User: A binder for this site on bacterial V-type ATP synthase subunit F has to cover greasy side chains while accommodating the charged ones around them. Which residues suit that mixture?

The target is: MRIGILGDNKSVLAFGALGVETFGVSGQNELLEAIQKIKAMDFVILLITEDIAQNYEQTIRDLFQETLPACLVIPGVNKDSSKAKEGLKKILERALGSENFIN

The starting nanobody is: EVQLVESGGGLVQPGGSLTLSCAASGFAFRFYPMAWYRQAPGKKRELVAGINAMGRTNYADSVKGRFTISRDNAKNSVYLQMNSLRAEDTAVYYCAALYILGEDEDDVGYWGQGTLVTVSS

Model: Everything said here about structures and binding is computed, not measured. Numbering runs sequentially along each chain, without an antibody scheme. Initially, the binder's CDR1 lies against the target helix bearing E57 and R61, while CDR3 reaches target E50, P75 and I91. Each variant is compared with the parent, the best design so far.

User: Is the interaction likely to be reinforced by M54R?

Model: Yes, likely reinforced, and this becomes the parent. In CDR2, methionine has no steady contact and arginine only grazes target A70, so the contacts leave the gain unexplained.

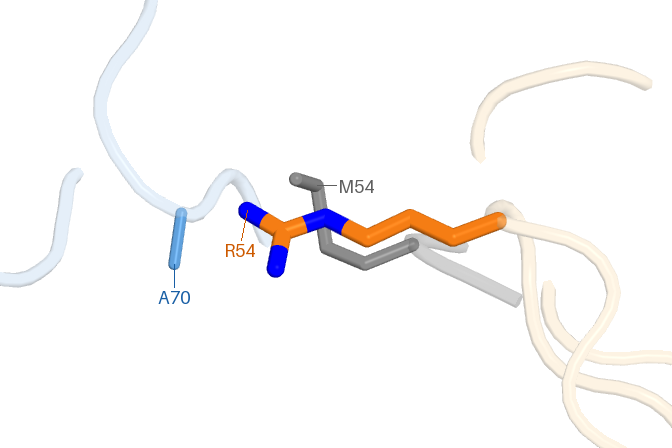
M54R near target A70, with the old side chain gray, the new one orange and target residues blue. Dashes in these pictures mark polar contacts in a single prediction; the text goes by what most predictions agree on, which may be fewer bonds.

User: Is Y32N a gain or a loss for binding?

Model: A large predicted loss. This CDR1 tyrosine hydrogen-bonds to target E50 and rests against V73; with asparagine, the binder cannot be placed reliably. Asparagine is probably too short to do both jobs.

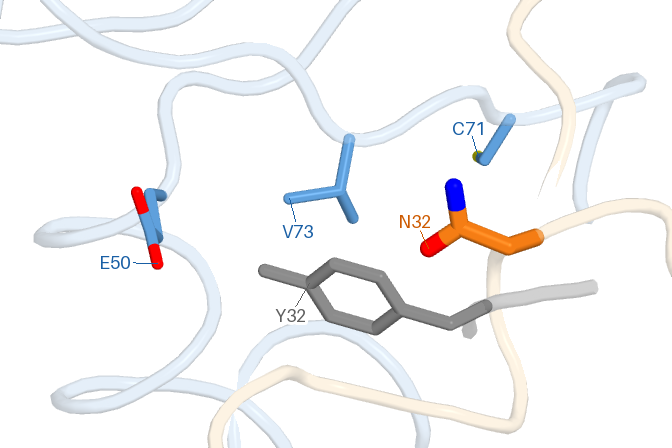
Y32N with target E50, C71 and V73.

User: Is Y99R deleterious to binding?

Model: Yes, it is predicted to be severely deleterious. In CDR3, Y99 hydrogen-bonds to target E50 and lies against I74 and P75. The variant has no dependable pose. Arginine could in principle pair with glutamate, but charge apparently cannot replace the ring.

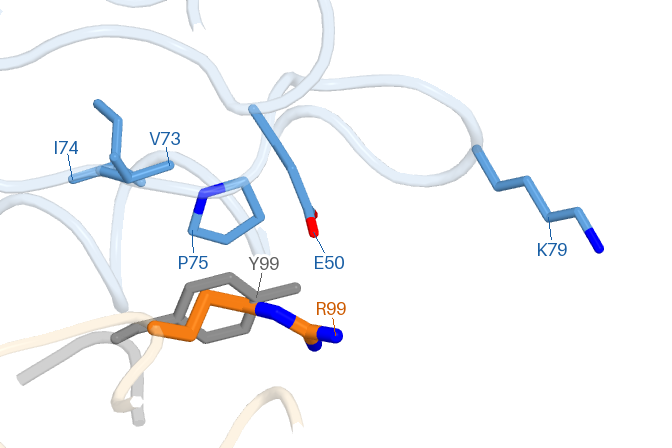
Y99R with target E50, I74 and P75.

User: Does the variant with Y32Q and R54M bind more tightly than the parent?

Model: No; predicted binding is far weaker. Its placement is uncertain, and it lacks both the tyrosine that meets target E50 and V73 and the favored arginine. Their shares of the loss cannot be separated.

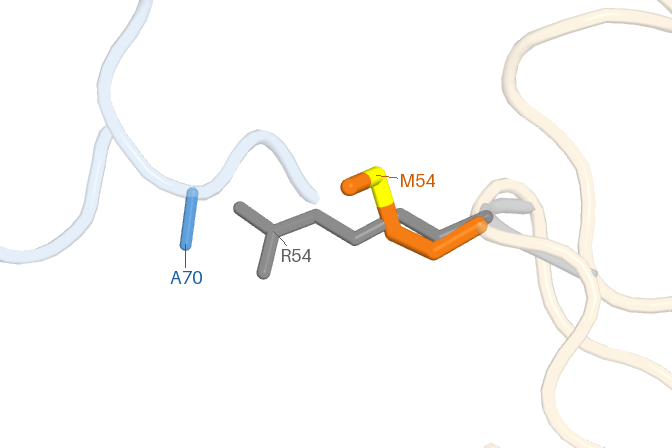
R54M near target A70, with the variant laid onto the parent's pose.

User: Are A28Y and L101D likely to reinforce the interaction?

Model: No, they likely undermine it. Binder A28 nestles against target A53 and E57, and binder L101 hydrogen-bonds through its backbone to target R94. No reliable pose emerges afterwards. Crowding by tyrosine or the new charge could be responsible.

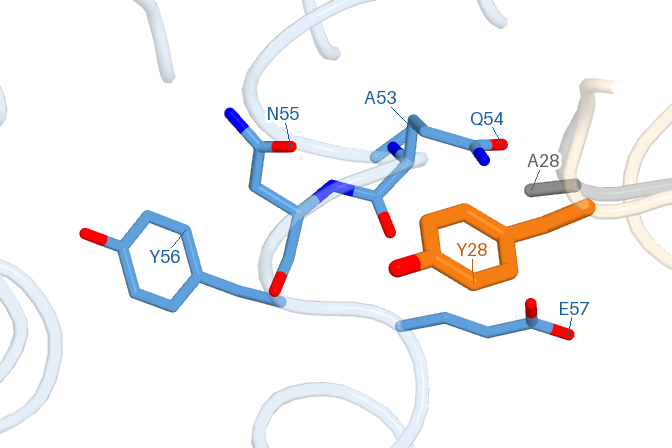
A28Y near target A53, Q54 and E57, overlaid on the parent's pose.

User: Is F31I with Y32D a gain or a loss?

Model: A large loss, as modelled. Binder F31 touches target A53, E57, R61 and V73, but the variant has no trustworthy placement. Aspartate may be repelled by target E50, the tyrosine's partner, although this pair isolates neither edit.

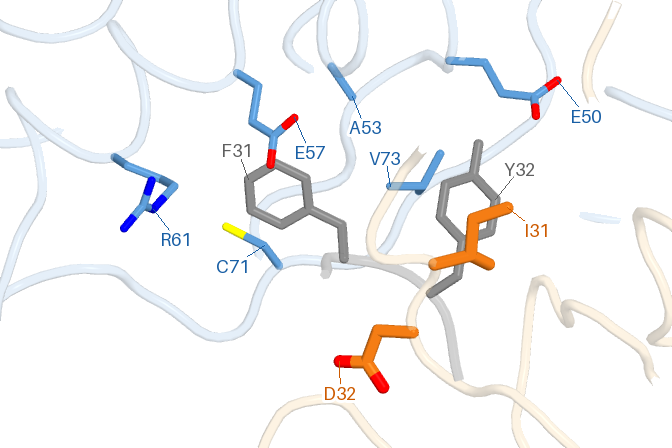
F31I and Y32D near target E50, E57, R61 and V73, overlaid on the parent's pose.

User: Is Y99L deleterious?

Model: Yes, strongly so in the prediction, which finds no settled pose. Leucine offers a greasy surface for target I74 and P75 but no hydroxyl for E50, suggesting that hydrophobicity alone is insufficient.

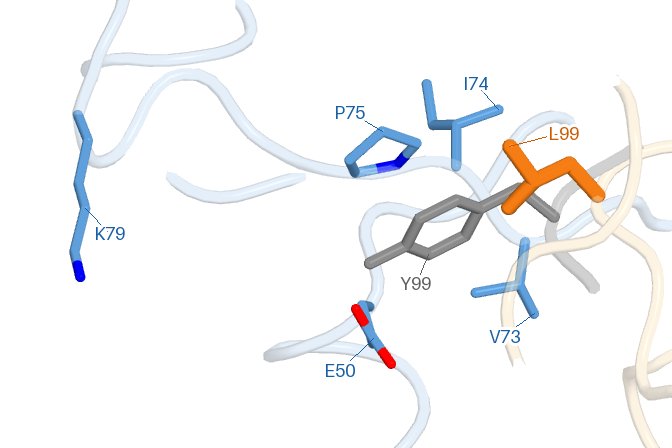
Y99L with target E50, I74 and P75.

User: With R30F and D104S, does the binder hold on more tightly?

Model: Yes, predicted binding is far tighter, and both edits carry forward. In CDR1, R30 forms a salt bridge with target E57 but sits near the positive R61. Phenylalanine lies against R61, plausibly relieving repulsion. In CDR3, S104 gives up a salt bridge to target K90. Neither edit can take sole credit.

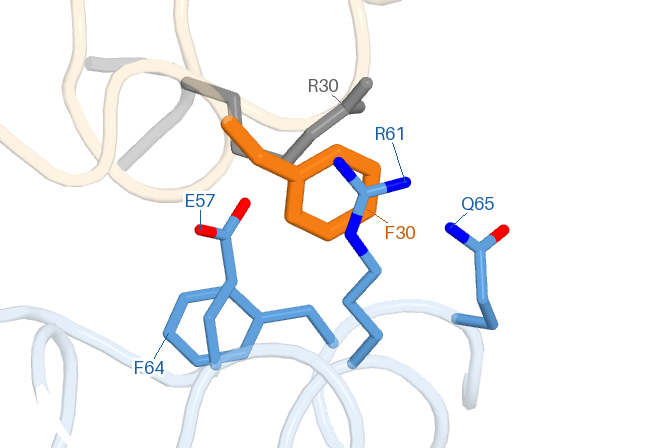
R30F with target E57, R61 and F64.

User: Is R54M likely to reinforce this new parent's interaction?

Model: No, it likely undermines it. Binder R54 now hydrogen-bonds to the backbone of target F64 and E66. Methionine's side chain cannot donate such bonds and finds no lasting contact, which probably explains the loss.

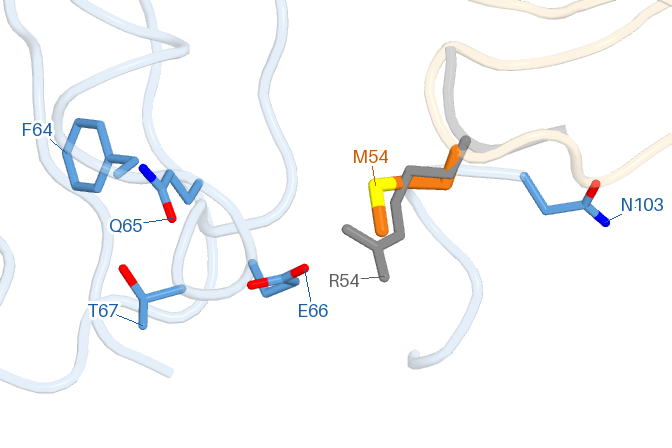
R54M with target F64 and E66.

User: Do F30R and I100L amount to a gain or a loss?

Model: A large computed loss. Arginine again puts positive charge beside target R61. In CDR3, leucine keeps the contact with target I91 and adds R94 and F101. Repulsion is the likelier culprit, though leucine is not cleared.

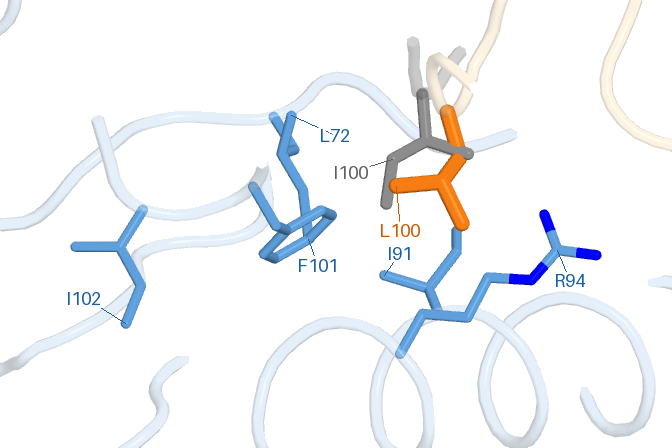
I100L with target I91, R94 and F101.

User: Is F31I alone deleterious?

Model: No; it is predicted to be highly advantageous and joins the parent. Phenylalanine spreads along the target helix from A53 to F64 and onto V73. Isoleucine concentrates on target F64, C71 and V73, while binder F30 gains target E57 and I60. The smaller, branched residue seemingly lets its neighbor settle in. This also points to Y32D as the problem in the earlier pair, though that parent differs.

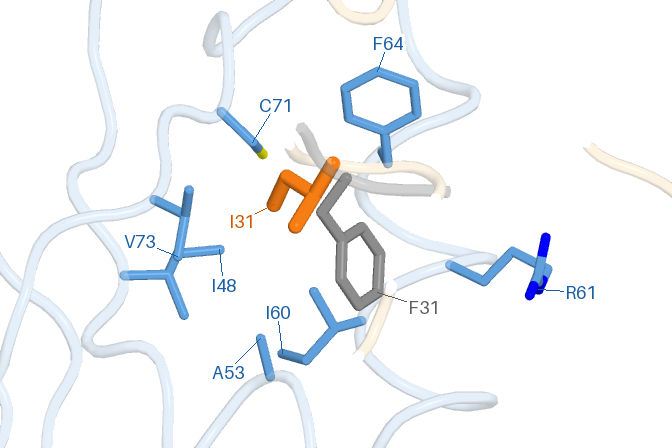
F31I with target I60, F64, C71 and V73.

User: Does the variant with A28V and Y99V bind more tightly?

Model: No; modelled binding is far weaker. Binder V28 loses the backbone hydrogen bond to target Q54. Binder V99 loses the bond to target E50 and only skims V73, I74 and P75. Either change could be costly.

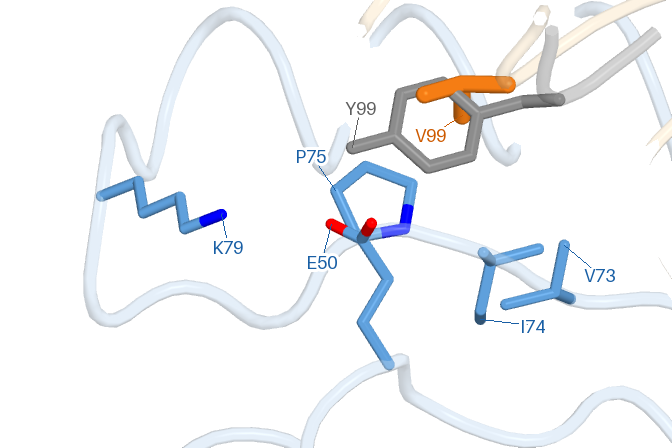
Y99V with target E50, V73, I74 and P75.

User: Is the interaction likely to be reinforced by F30Q?

Model: No, likely badly undermined. Phenylalanine covers target E57, I60, R61 and F64; glutamine retains only R61, and the binder shifts. Avoiding positive charge therefore seems insufficient here: the broad nonpolar ring probably matters too.

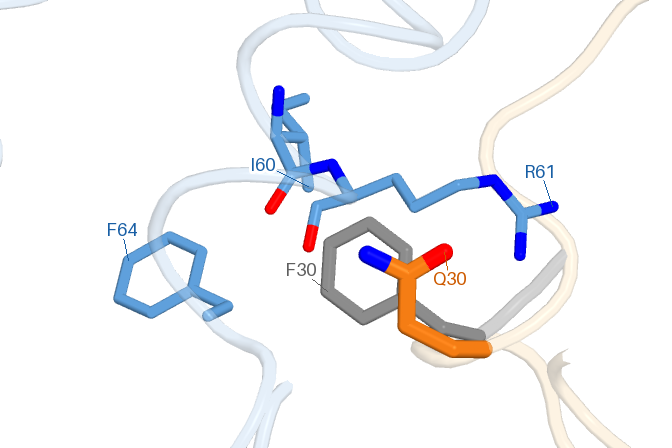
F30Q near target I60, R61 and F64, with the parent laid onto the new pose.

User: With I31 in place, is R54M a gain or a loss?

Model: Again a predicted loss. Methionine still touches target F64, but the hydrogen bonds to the F64 and E66 backbone disappear, suggesting that arginine's polar tip supplies its advantage.

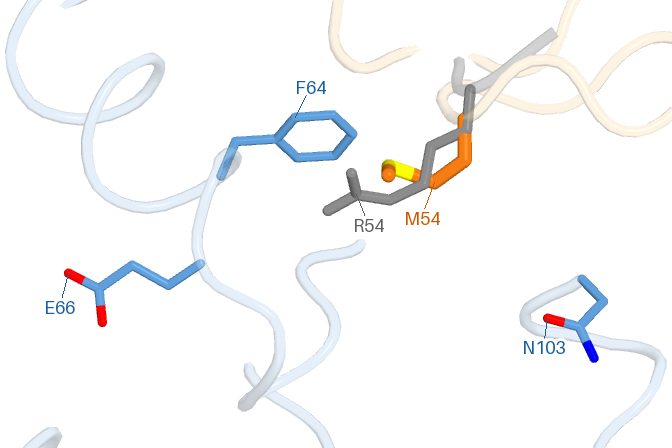
R54M with target F64, E66 and N103.

User: Is I100V deleterious?

Model: No, it is expected to be neutral, and the parent keeps I100. Valine holds on to target I91 while trading R94 for F101, so this spot appears to tolerate a slightly smaller greasy residue.

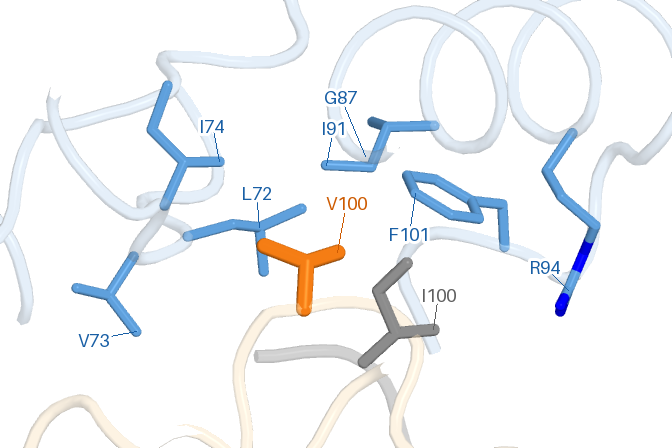
I100V with target I91, R94 and F101.

User: Does the binder's A53Y variant bind more tightly than the parent?

Model: No; computed binding is far weaker. In CDR2, tyrosine keeps alanine's contact with target F64 and adds a hydrogen bond to the C71 backbone, but binder R54 loses its hold on F64. The added bulk may displace a more useful neighbor.

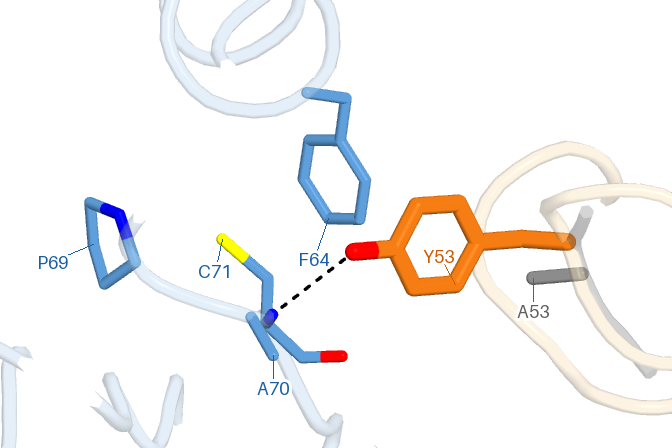
A53Y with target F64 and C71.

User: Is L98Y likely to reinforce the interaction?

Model: No, it likely leaves it as is, and the parent stays. Either side chain at this CDR3 position merely brushes target V73. Binder I100 and L101 gain contacts nearby, without evident benefit.

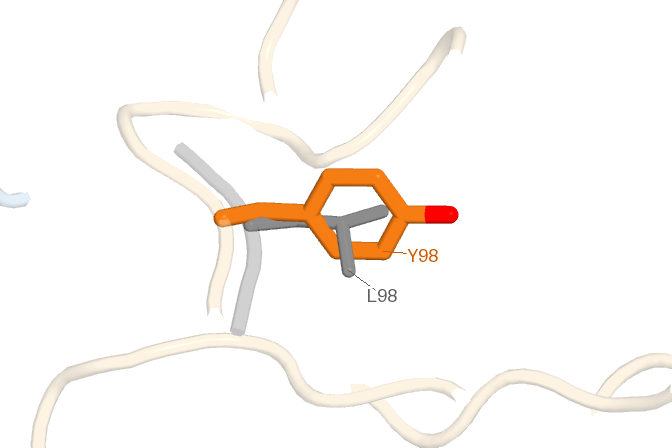
L98Y, with no target residue near enough to draw.

User: Is A28S with R54M a gain or a loss?

Model: A large predicted loss. Serine hydrogen-bonds to target E57 and the A53 backbone, but alanine's backbone bond to target Q54 goes, as do arginine's bonds. R54M alone costs less, so serine probably adds harm despite its new bonds.

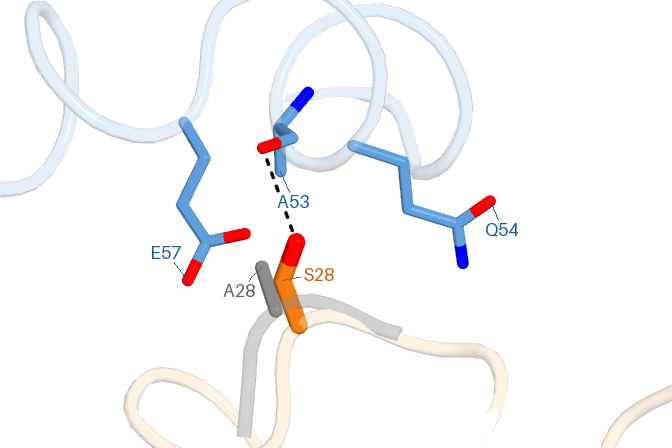
A28S with target A53, Q54 and E57.

User: Which design is best overall?

Model: The one carrying R30F, F31I, M54R and D104S, which has a confidently modelled interface and is predicted to bind far better than the start.

Its sequence is: EVQLVESGGGLVQPGGSLTLSCAASGFAFFIYPMAWYRQAPGKKRELVAGINARGRTNYADSVKGRFTISRDNAKNSVYLQMNSLRAEDTAVYYCAALYILGESEDDVGYWGQGTLVTVSS

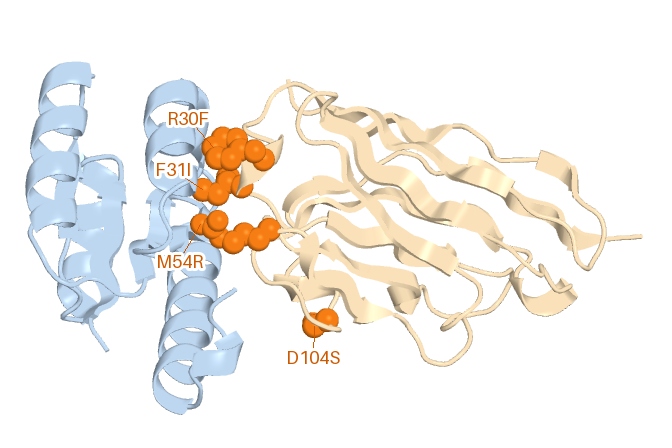
The final complex, with the target pale blue, the binder pale orange and side chains that differ from the start as orange spheres.

User: What does this target want from a binder?

Model: The predictions favor a fitted nonpolar patch in CDR1: an aromatic F30 against target I60, R61 and F64, and a compact I31 against target F64, C71 and V73. They favor tyrosine at binder positions 32 and 99, with Y32 on target V73 and Y99 combining ring contact with a hydrogen bond to target E50. Binder R54 supplies donors for the target backbone at F64 and E66, while isoleucine or valine at binder position 100 covers target I91.

They disfavor arginine or glutamine at binder position 30, the tested replacements of either tyrosine, and bulk at position 53. Alanine looks safest at position 28, although that evidence comes from paired edits. An added hydrogen bond seems a poor bargain when it disturbs the contacts around it.